Biochemist: The target is translation initiation factor IF-1 from Silvanigrellales, a protein that helps bacteria begin protein synthesis. The binder is a nanobody.

Target sequence: MAEYENKPKKVKFDEDDKAKKVELEEDDKPKKVELEGIVAEKLPNNLFIVELDNSLKVLAHVSGRMKMNCINILPSDRVKVELNPNDKTKDGRFRAKIVFRSK

Starting nanobody: QVKLQQSGGGLVQPGGSLRLSCAASESLSSFNSMGWYRQAPGNQRELVATIFSGGIILYADSVKGRFTISRDNAKNTVYLQMNNLEPGDTAVYYCNLALRRSGGRVEAYWGQGTQVTVSS

Folding the sequences together gives this model.
Amino acid sequence: MAEYENKPKKVKFDEDDKAKKVELEEDDKPKKVELEGIVAEKLPNNLFIVELDNSLKVLAHVSGRMKMNCINILPSDRVKVELNPNDKTKDGRFRAKIVFRSK
Amino acid sequence: QVKLQQSGGGLVQPGGSLRLSCAASESLSSFNSMGWYRQAPGNQRELVATIFSGGIILYADSVKGRFTISRDNAKNTVYLQMNNLEPGDTAVYYCNLALRRSGGRVEAYWGQGTQVTVSS
């Protein structure tokens, strides 16, 4: 539940141009962010624990493109992941997708 | 070399508010992430809130809707506004800063910790 909602529009703006511009910028933001970290552990079913550079641990799976290219992910590999702030496991761990391995 | 100076903790009653500050001794222009963790006695340190470069913010489920992380780049400072505090928020709060250095290496820095106690 990492959602922040910005719907006080009735109170916020009687000035349509300002409200419209702010909403357009929010609509254009990507919902995913690329983060970097180190693979801490390989789990069953091609899942991984990745420790991000800020010490946050996430549950990651390998992208379809990397699977197609036969890229093997090992502990200690440095990776980029895509994270959706609203995507968590039932025990509260953030989920992510590994999209790149740099070494 | 980067130093993080924290301030703003203390004792507060349930339902009260506190604002934590963390000032960096150097520019935050190259930050990878900045945020707050906390540790209560007998527990592991846990994420509270973090801002990544690019603007994405994460919150722990236990604080969402009550805590707000923000920053002021002109002052090289990150803030944690804590509203509607509960006894379960009692912990030492640590500021964390991850900087990207030349060569792509990320270095992490921690503040000294500040105690927050929520008790009637």

What is the site like?

Structural biologist: Its strands and loops offer hydrophobic side chains, including V33, L35, L56, L83, P85 and F94, alongside polar D53, N54 and K88. Numbering runs sequentially along each chain, without an antibody scheme. Every structure and outcome here is a computed prediction, untested by experiment.

Biochemist: Each step mutates the current lead, the best binder so far. Tighter or looser binding after I56G?

Structural biologist: Looser, by prediction. I56, in CDR2, rests against the target's V33. Glycine has no side chain to cover that hydrophobic surface and makes the loop more flexible, which may be why the variant cannot be placed reliably.

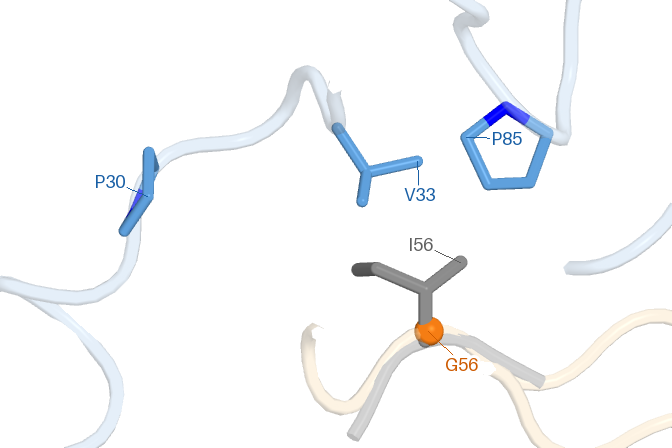
I56G overlaid on the earlier pose near target P30, V33 and P85, with the old side chain gray, the new residue orange and the target blue. These views use one predicted model apiece and draw its polar contacts as dashes; the description keeps to bonds found in a majority of the models.

Biochemist: Does V106R hurt binding?

Structural biologist: No, it is predicted to help. V106, in CDR3, lies against the target's D53. In a shifted pose, arginine keeps that contact and forms a salt bridge with target E51. A long, positive side chain seems well suited to this acidic patch. This becomes the current lead.

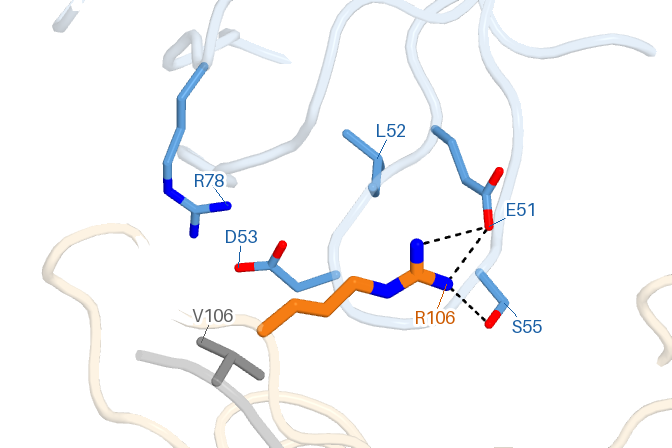
V106R with target E51, D53 and R78.

Biochemist: Does A98L with R106V reduce affinity?

Structural biologist: Yes, predicted affinity falls sharply, and no dependable pose emerges. The pair enlarges A98, a CDR3 residue touching target N54, and removes the arginine that pairs with E51. Losing that salt bridge plausibly costs something, but this step cannot separate the mutations.

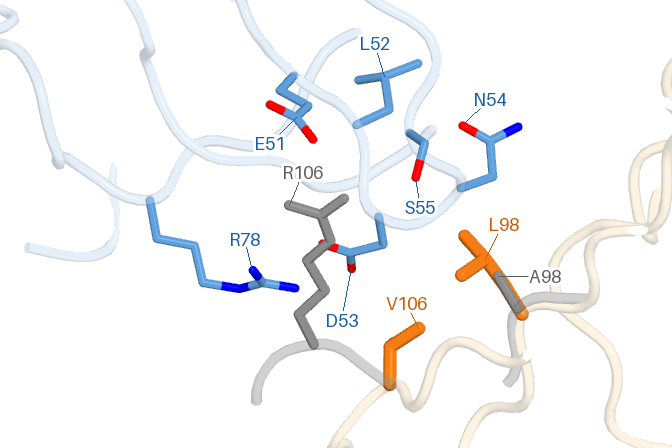
A98L and R106V overlaid on the earlier pose near target E51, D53 and N54.

Biochemist: Any binding penalty from F52S with G104Q?

Structural biologist: Yes, a large predicted penalty, with the binder's placement uncertain. F52, in CDR2, covers target V33 and L35, while G104, in CDR3, only grazes R78. Serine could leave hydrophobic surface exposed, and glutamine could restrict the loop. Either or both may be responsible.

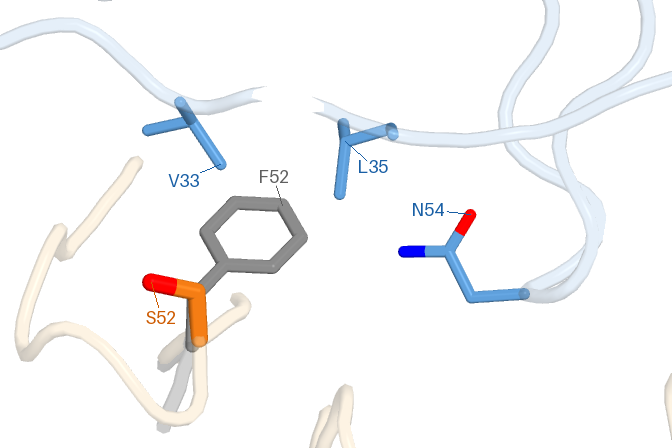
F52S overlaid on the earlier pose near target V33, L35 and N54.

Biochemist: Tighter or looser after T50D?

Structural biologist: Looser in the prediction, without a trustworthy pose. T50, in CDR2, just brushes target N54. So faint a contact explains little, though a charge at a partly enclosed position could be costly.

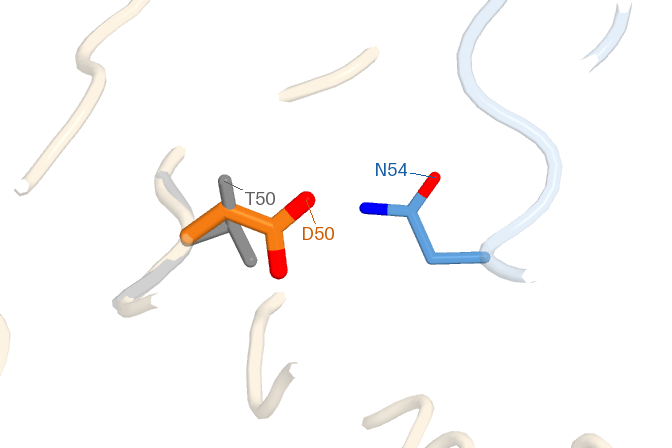
T50D overlaid on the earlier pose beside target N54.

Biochemist: Does L58F hurt binding?

Structural biologist: Yes, it is expected to hurt badly. L58, in CDR2, nestles among the target's L83, P85 and F94. Phenylalanine is hydrophobic too, yet yields no reliable complex. I infer that its larger, rigid ring fits this hollow poorly.

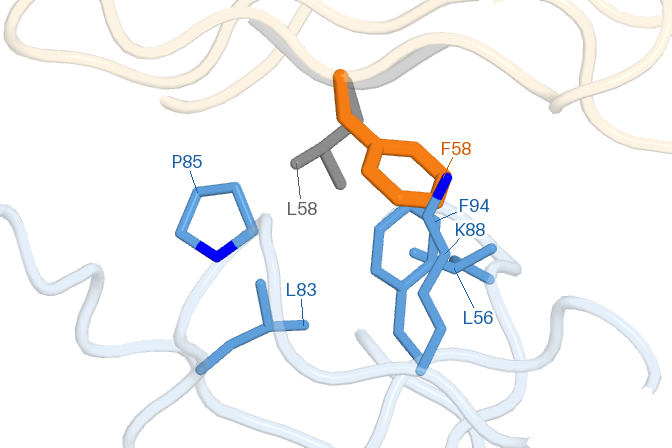
L58F overlaid on the earlier pose among target L83, P85 and F94.

Biochemist: Does A98L with A108L reduce affinity?

Structural biologist: No, predicted affinity rises greatly, giving a new current lead. In CDR3, L98 extends alanine's contact with target N54 to D53, and L108 lies against N54 where alanine only skimmed D53. The pose shifts. Binder Y37 reaches S55, N96 hydrogen-bonds to the N54 backbone, and R106 gains a salt bridge with E36, although binder S33 loses contact with N54.

The leucines probably fill space around this target loop. Neither earns sole credit, but A98L is clearly tolerable alongside R106 and L108.

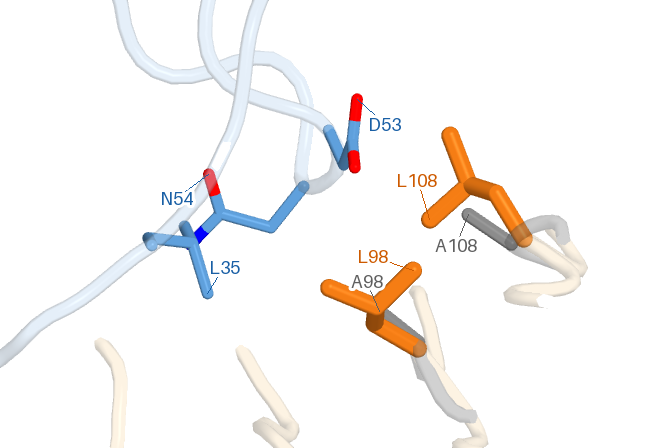
A98L and A108L near target L35, D53 and N54, with the old binder overlaid on the new pose.

Biochemist: Any penalty from L98G?

Structural biologist: Yes, a heavy one is predicted, and the pose becomes unreliable. Glycine removes the side chain lying against target D53 and N54 and may loosen CDR3. That suggests bulk matters here, though it does not measure leucine's advantage over alanine.

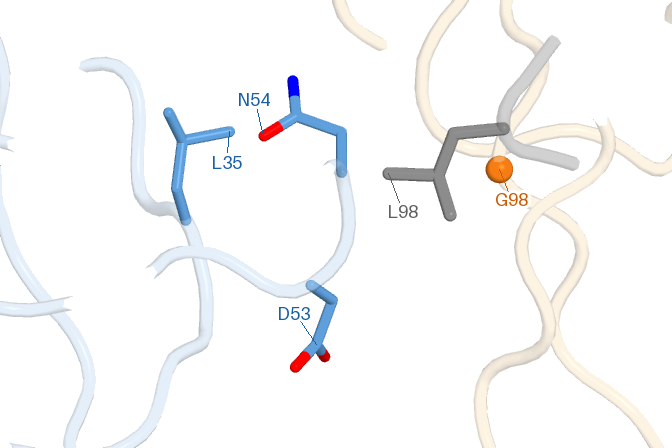
L98G with target L35, D53 and N54.

Biochemist: Tighter or looser after E107P?

Structural biologist: Tighter, as modelled, so this is now the current lead. Neither residue at this CDR3 position touches the target consistently. Elsewhere, binder S33 gains a hydrogen bond to N54 and L98 reaches L35. R106 loses its E36 salt bridge but also escapes the like charge of target R78. Proline may act indirectly by shaping the loop.

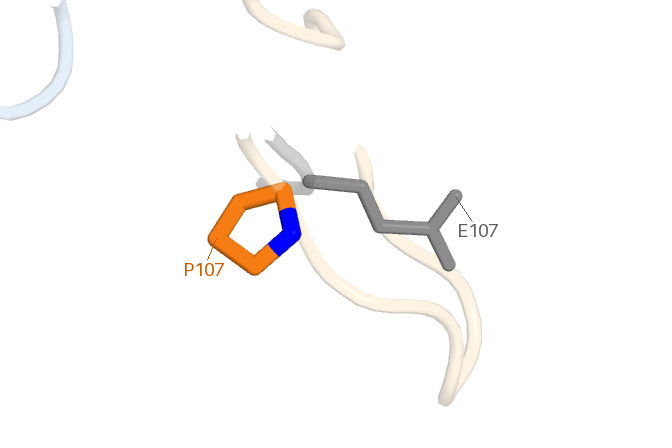
E107P, with no target residue close enough to draw.

Biochemist: Does I56L hurt binding?

Structural biologist: Yes, it weakens predicted binding. I56 now touches target K31, K32, V33 and P85, whereas leucine keeps only V33 and P85. The pose shifts, with binder F52 reaching L83 and L98 leaving L35. The side chains are the same size, so isoleucine's branching near the backbone probably matters.

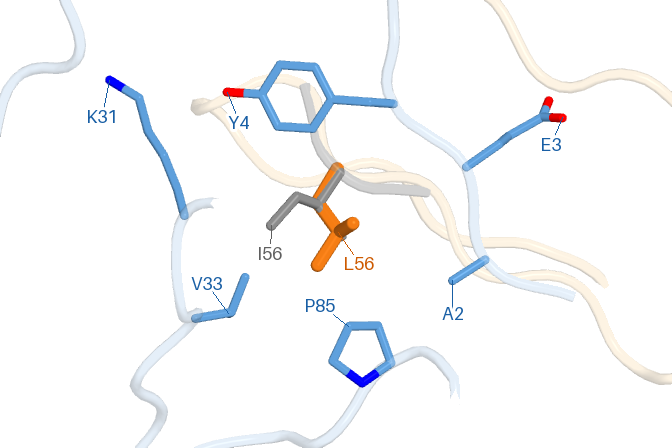
I56L near target K31, V33 and P85, with the old binder overlaid on the new pose.

Biochemist: Does S29R reduce affinity?

Structural biologist: No, predicted affinity seems steady. Neither side chain at this CDR1 position makes lasting target contact. Binder G55 and I57 gain backbone hydrogen bonds with target E5 and E3, and I56 meets Y4, but these contacts near the N-terminus bring no evident benefit. The current lead keeps serine.

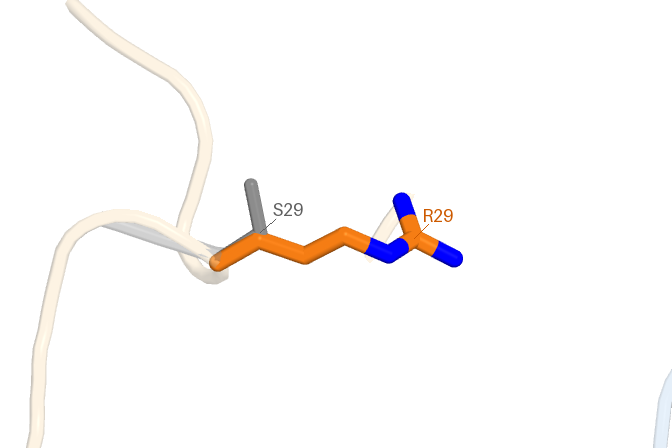
S29R, with the old binder overlaid on the new pose and no target residue close enough to draw.

Biochemist: Any penalty from F52L?

Structural biologist: None predicted, and no bonus either, so F52 stays. Leucine covers the same target residues, V33 and L35, suggesting that an aromatic ring is optional. Binder I56 loses K32 and L98 loses L35 without apparent cost, so those contacts alone seem not to be decisive.

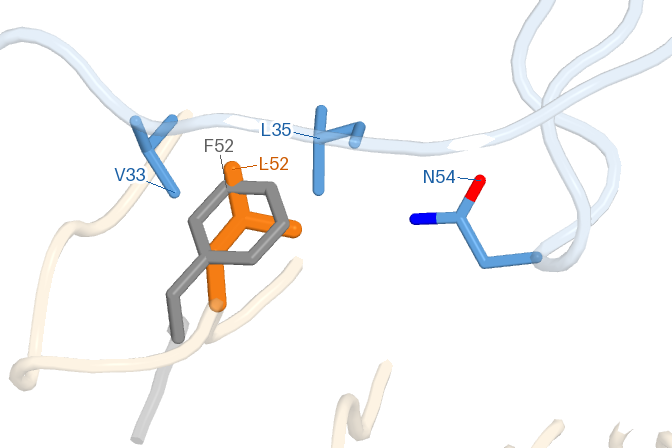
F52L with target V33, L35 and N54.

Biochemist: Tighter or looser after T50N with P107E?

Structural biologist: Looser, the prediction says. Asparagine, like threonine, only brushes target N54, and position 107 still has no stable contact. The pose shifts and L98 leaves L35. Undoing the helpful proline could account for the decline, but T50N may contribute.

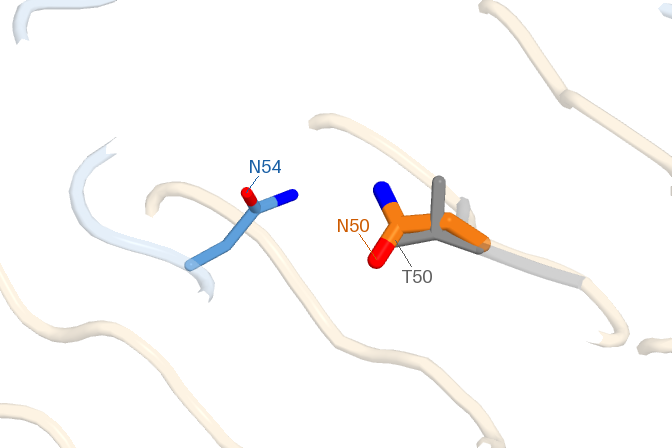
T50N beside target N54, with the old binder overlaid on the new pose.

Biochemist: Does S33E hurt binding?

Structural biologist: Yes, the predicted damage is large. At this CDR1 position, glutamate retains serine's hydrogen bond to target N54 and presses against that residue too. But the pose shifts, so that I56 loses K32 and P85, and L58 loses L83. Binder G104 gains a backbone hydrogen bond to R78, while R106 comes near that like charge. The longer, charged side chain may displace the binder from its hydrophobic seat.

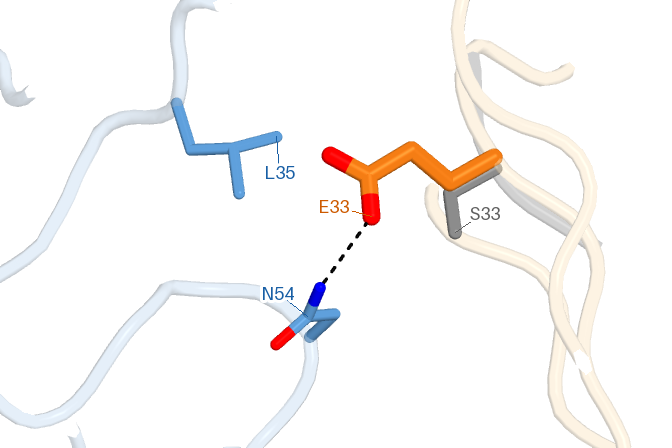
S33E near target L35 and N54, with the old binder overlaid on the new pose.

Biochemist: Does I56F reduce affinity?

Structural biologist: Yes, computed affinity decreases. The ring keeps target K31, V33 and P85 and trades K32 for Y4, which hardly explains the drop. With glycine and leucine also faring worse, this position seems to prefer isoleucine's particular shape.

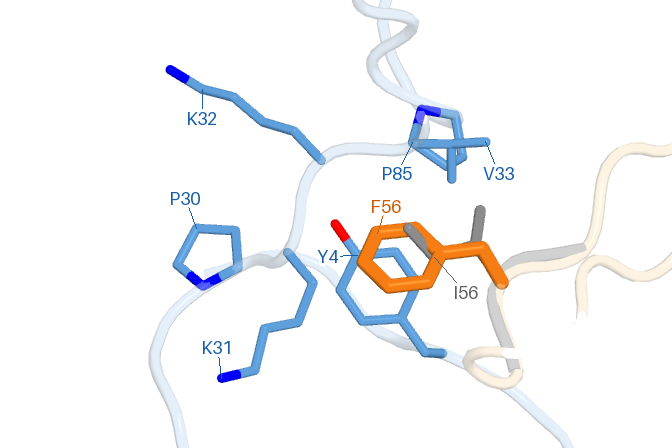
I56F near target Y4, K31, K32, V33 and P85, with the old binder overlaid on the new pose.

Biochemist: Any penalty from Y59W?

Structural biologist: None in the prediction, nor any gain. This CDR2 residue hydrogen-bonds to target K88 through its backbone, which tryptophan can do equally well. The pose shifts and the larger ring touches N6, apparently to no advantage. Y59 stays.

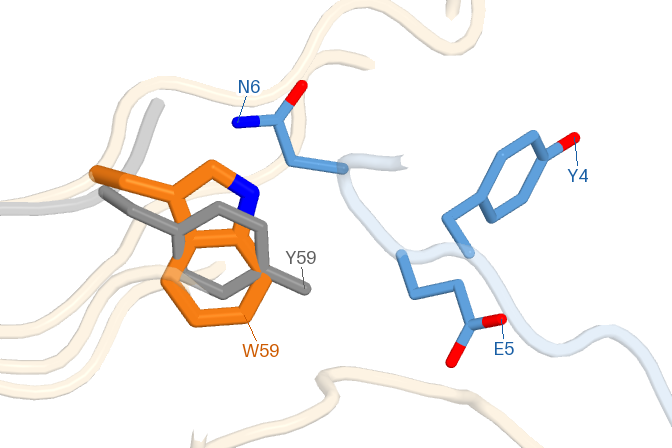
Y59W near target Y4, E5 and N6, with the old binder overlaid on the new pose.

Biochemist: Tighter or looser after N32Y?

Structural biologist: Neither, really, as modelled. N32, in CDR1, grazes target E34 and L35. Tyrosine lies against V33 and L35 and hydrogen-bonds to the E34 backbone, but binder R105 moves near the like-charged R78. Those effects may cancel, and the current lead is unchanged.

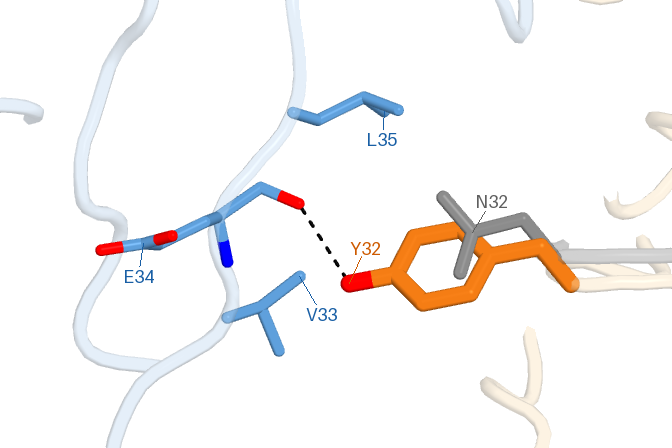
N32Y with target V33, E34 and L35.

Biochemist: Does F52S alone hurt binding?

Structural biologist: Yes, predicted binding suffers. Serine scarcely reaches target V33 and gives up L35, which L98 also loses. Since leucine is tolerated here, the likely requirement is enough hydrophobic bulk to cover that pair.

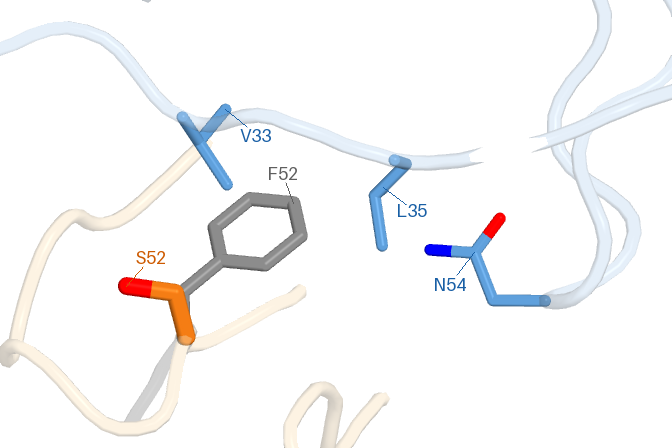
F52S with target V33, L35 and N54.

Biochemist: Which design comes out best overall?

Structural biologist: The one carrying A98L, V106R, E107P and A108L. It has a confidently modelled interface and is predicted to bind far better than the starting nanobody.

Final sequence: QVKLQQSGGGLVQPGGSLRLSCAASESLSSFNSMGWYRQAPGNQRELVATIFSGGIILYADSVKGRFTISRDNAKNTVYLQMNNLEPGDTAVYYCNLLLRRSGGRRPLYWGQGTQVTVSS

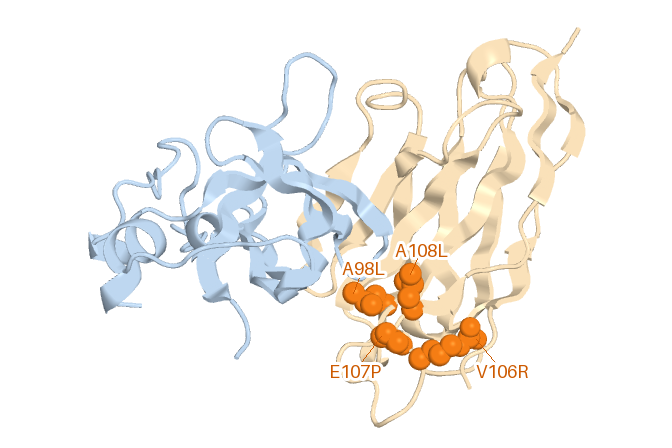
The whole final complex, with the target pale blue, the binder pale orange and side chains that differ from the start as orange spheres.

Biochemist: So what does this target want from a binder?

Structural biologist: The predictions favor well-fitted hydrophobic side chains in CDR2: phenylalanine or leucine at 52 over target V33 and L35, isoleucine at 56 against V33 and P85, and leucine at 58 among L83, P85 and F94. Framework L47 adds contact with target L56 and F94.

Around target N54, they favor leucines at 98 and 108 together, with a small serine at 33 hydrogen-bonding to it. Binder Y37 and N96 bond to its backbone, W110 rests against neighbouring S55, and D61 and the Y59 backbone hold target K88, though those contacts are not probed by removal. Arginine at 106 and proline at 107 are also favored, although neither holds a steady contact in the final model.

They disfavor glycine at 56 or 98, serine at 52, leucine at 56, phenylalanine at 56 or 58, and acidic residues at 33 or 50. The larger side chains tried at 29, 32 and 59 bring no predicted gain, so added contacts appear to matter less than a close fit over the hydrophobic patch and around N54.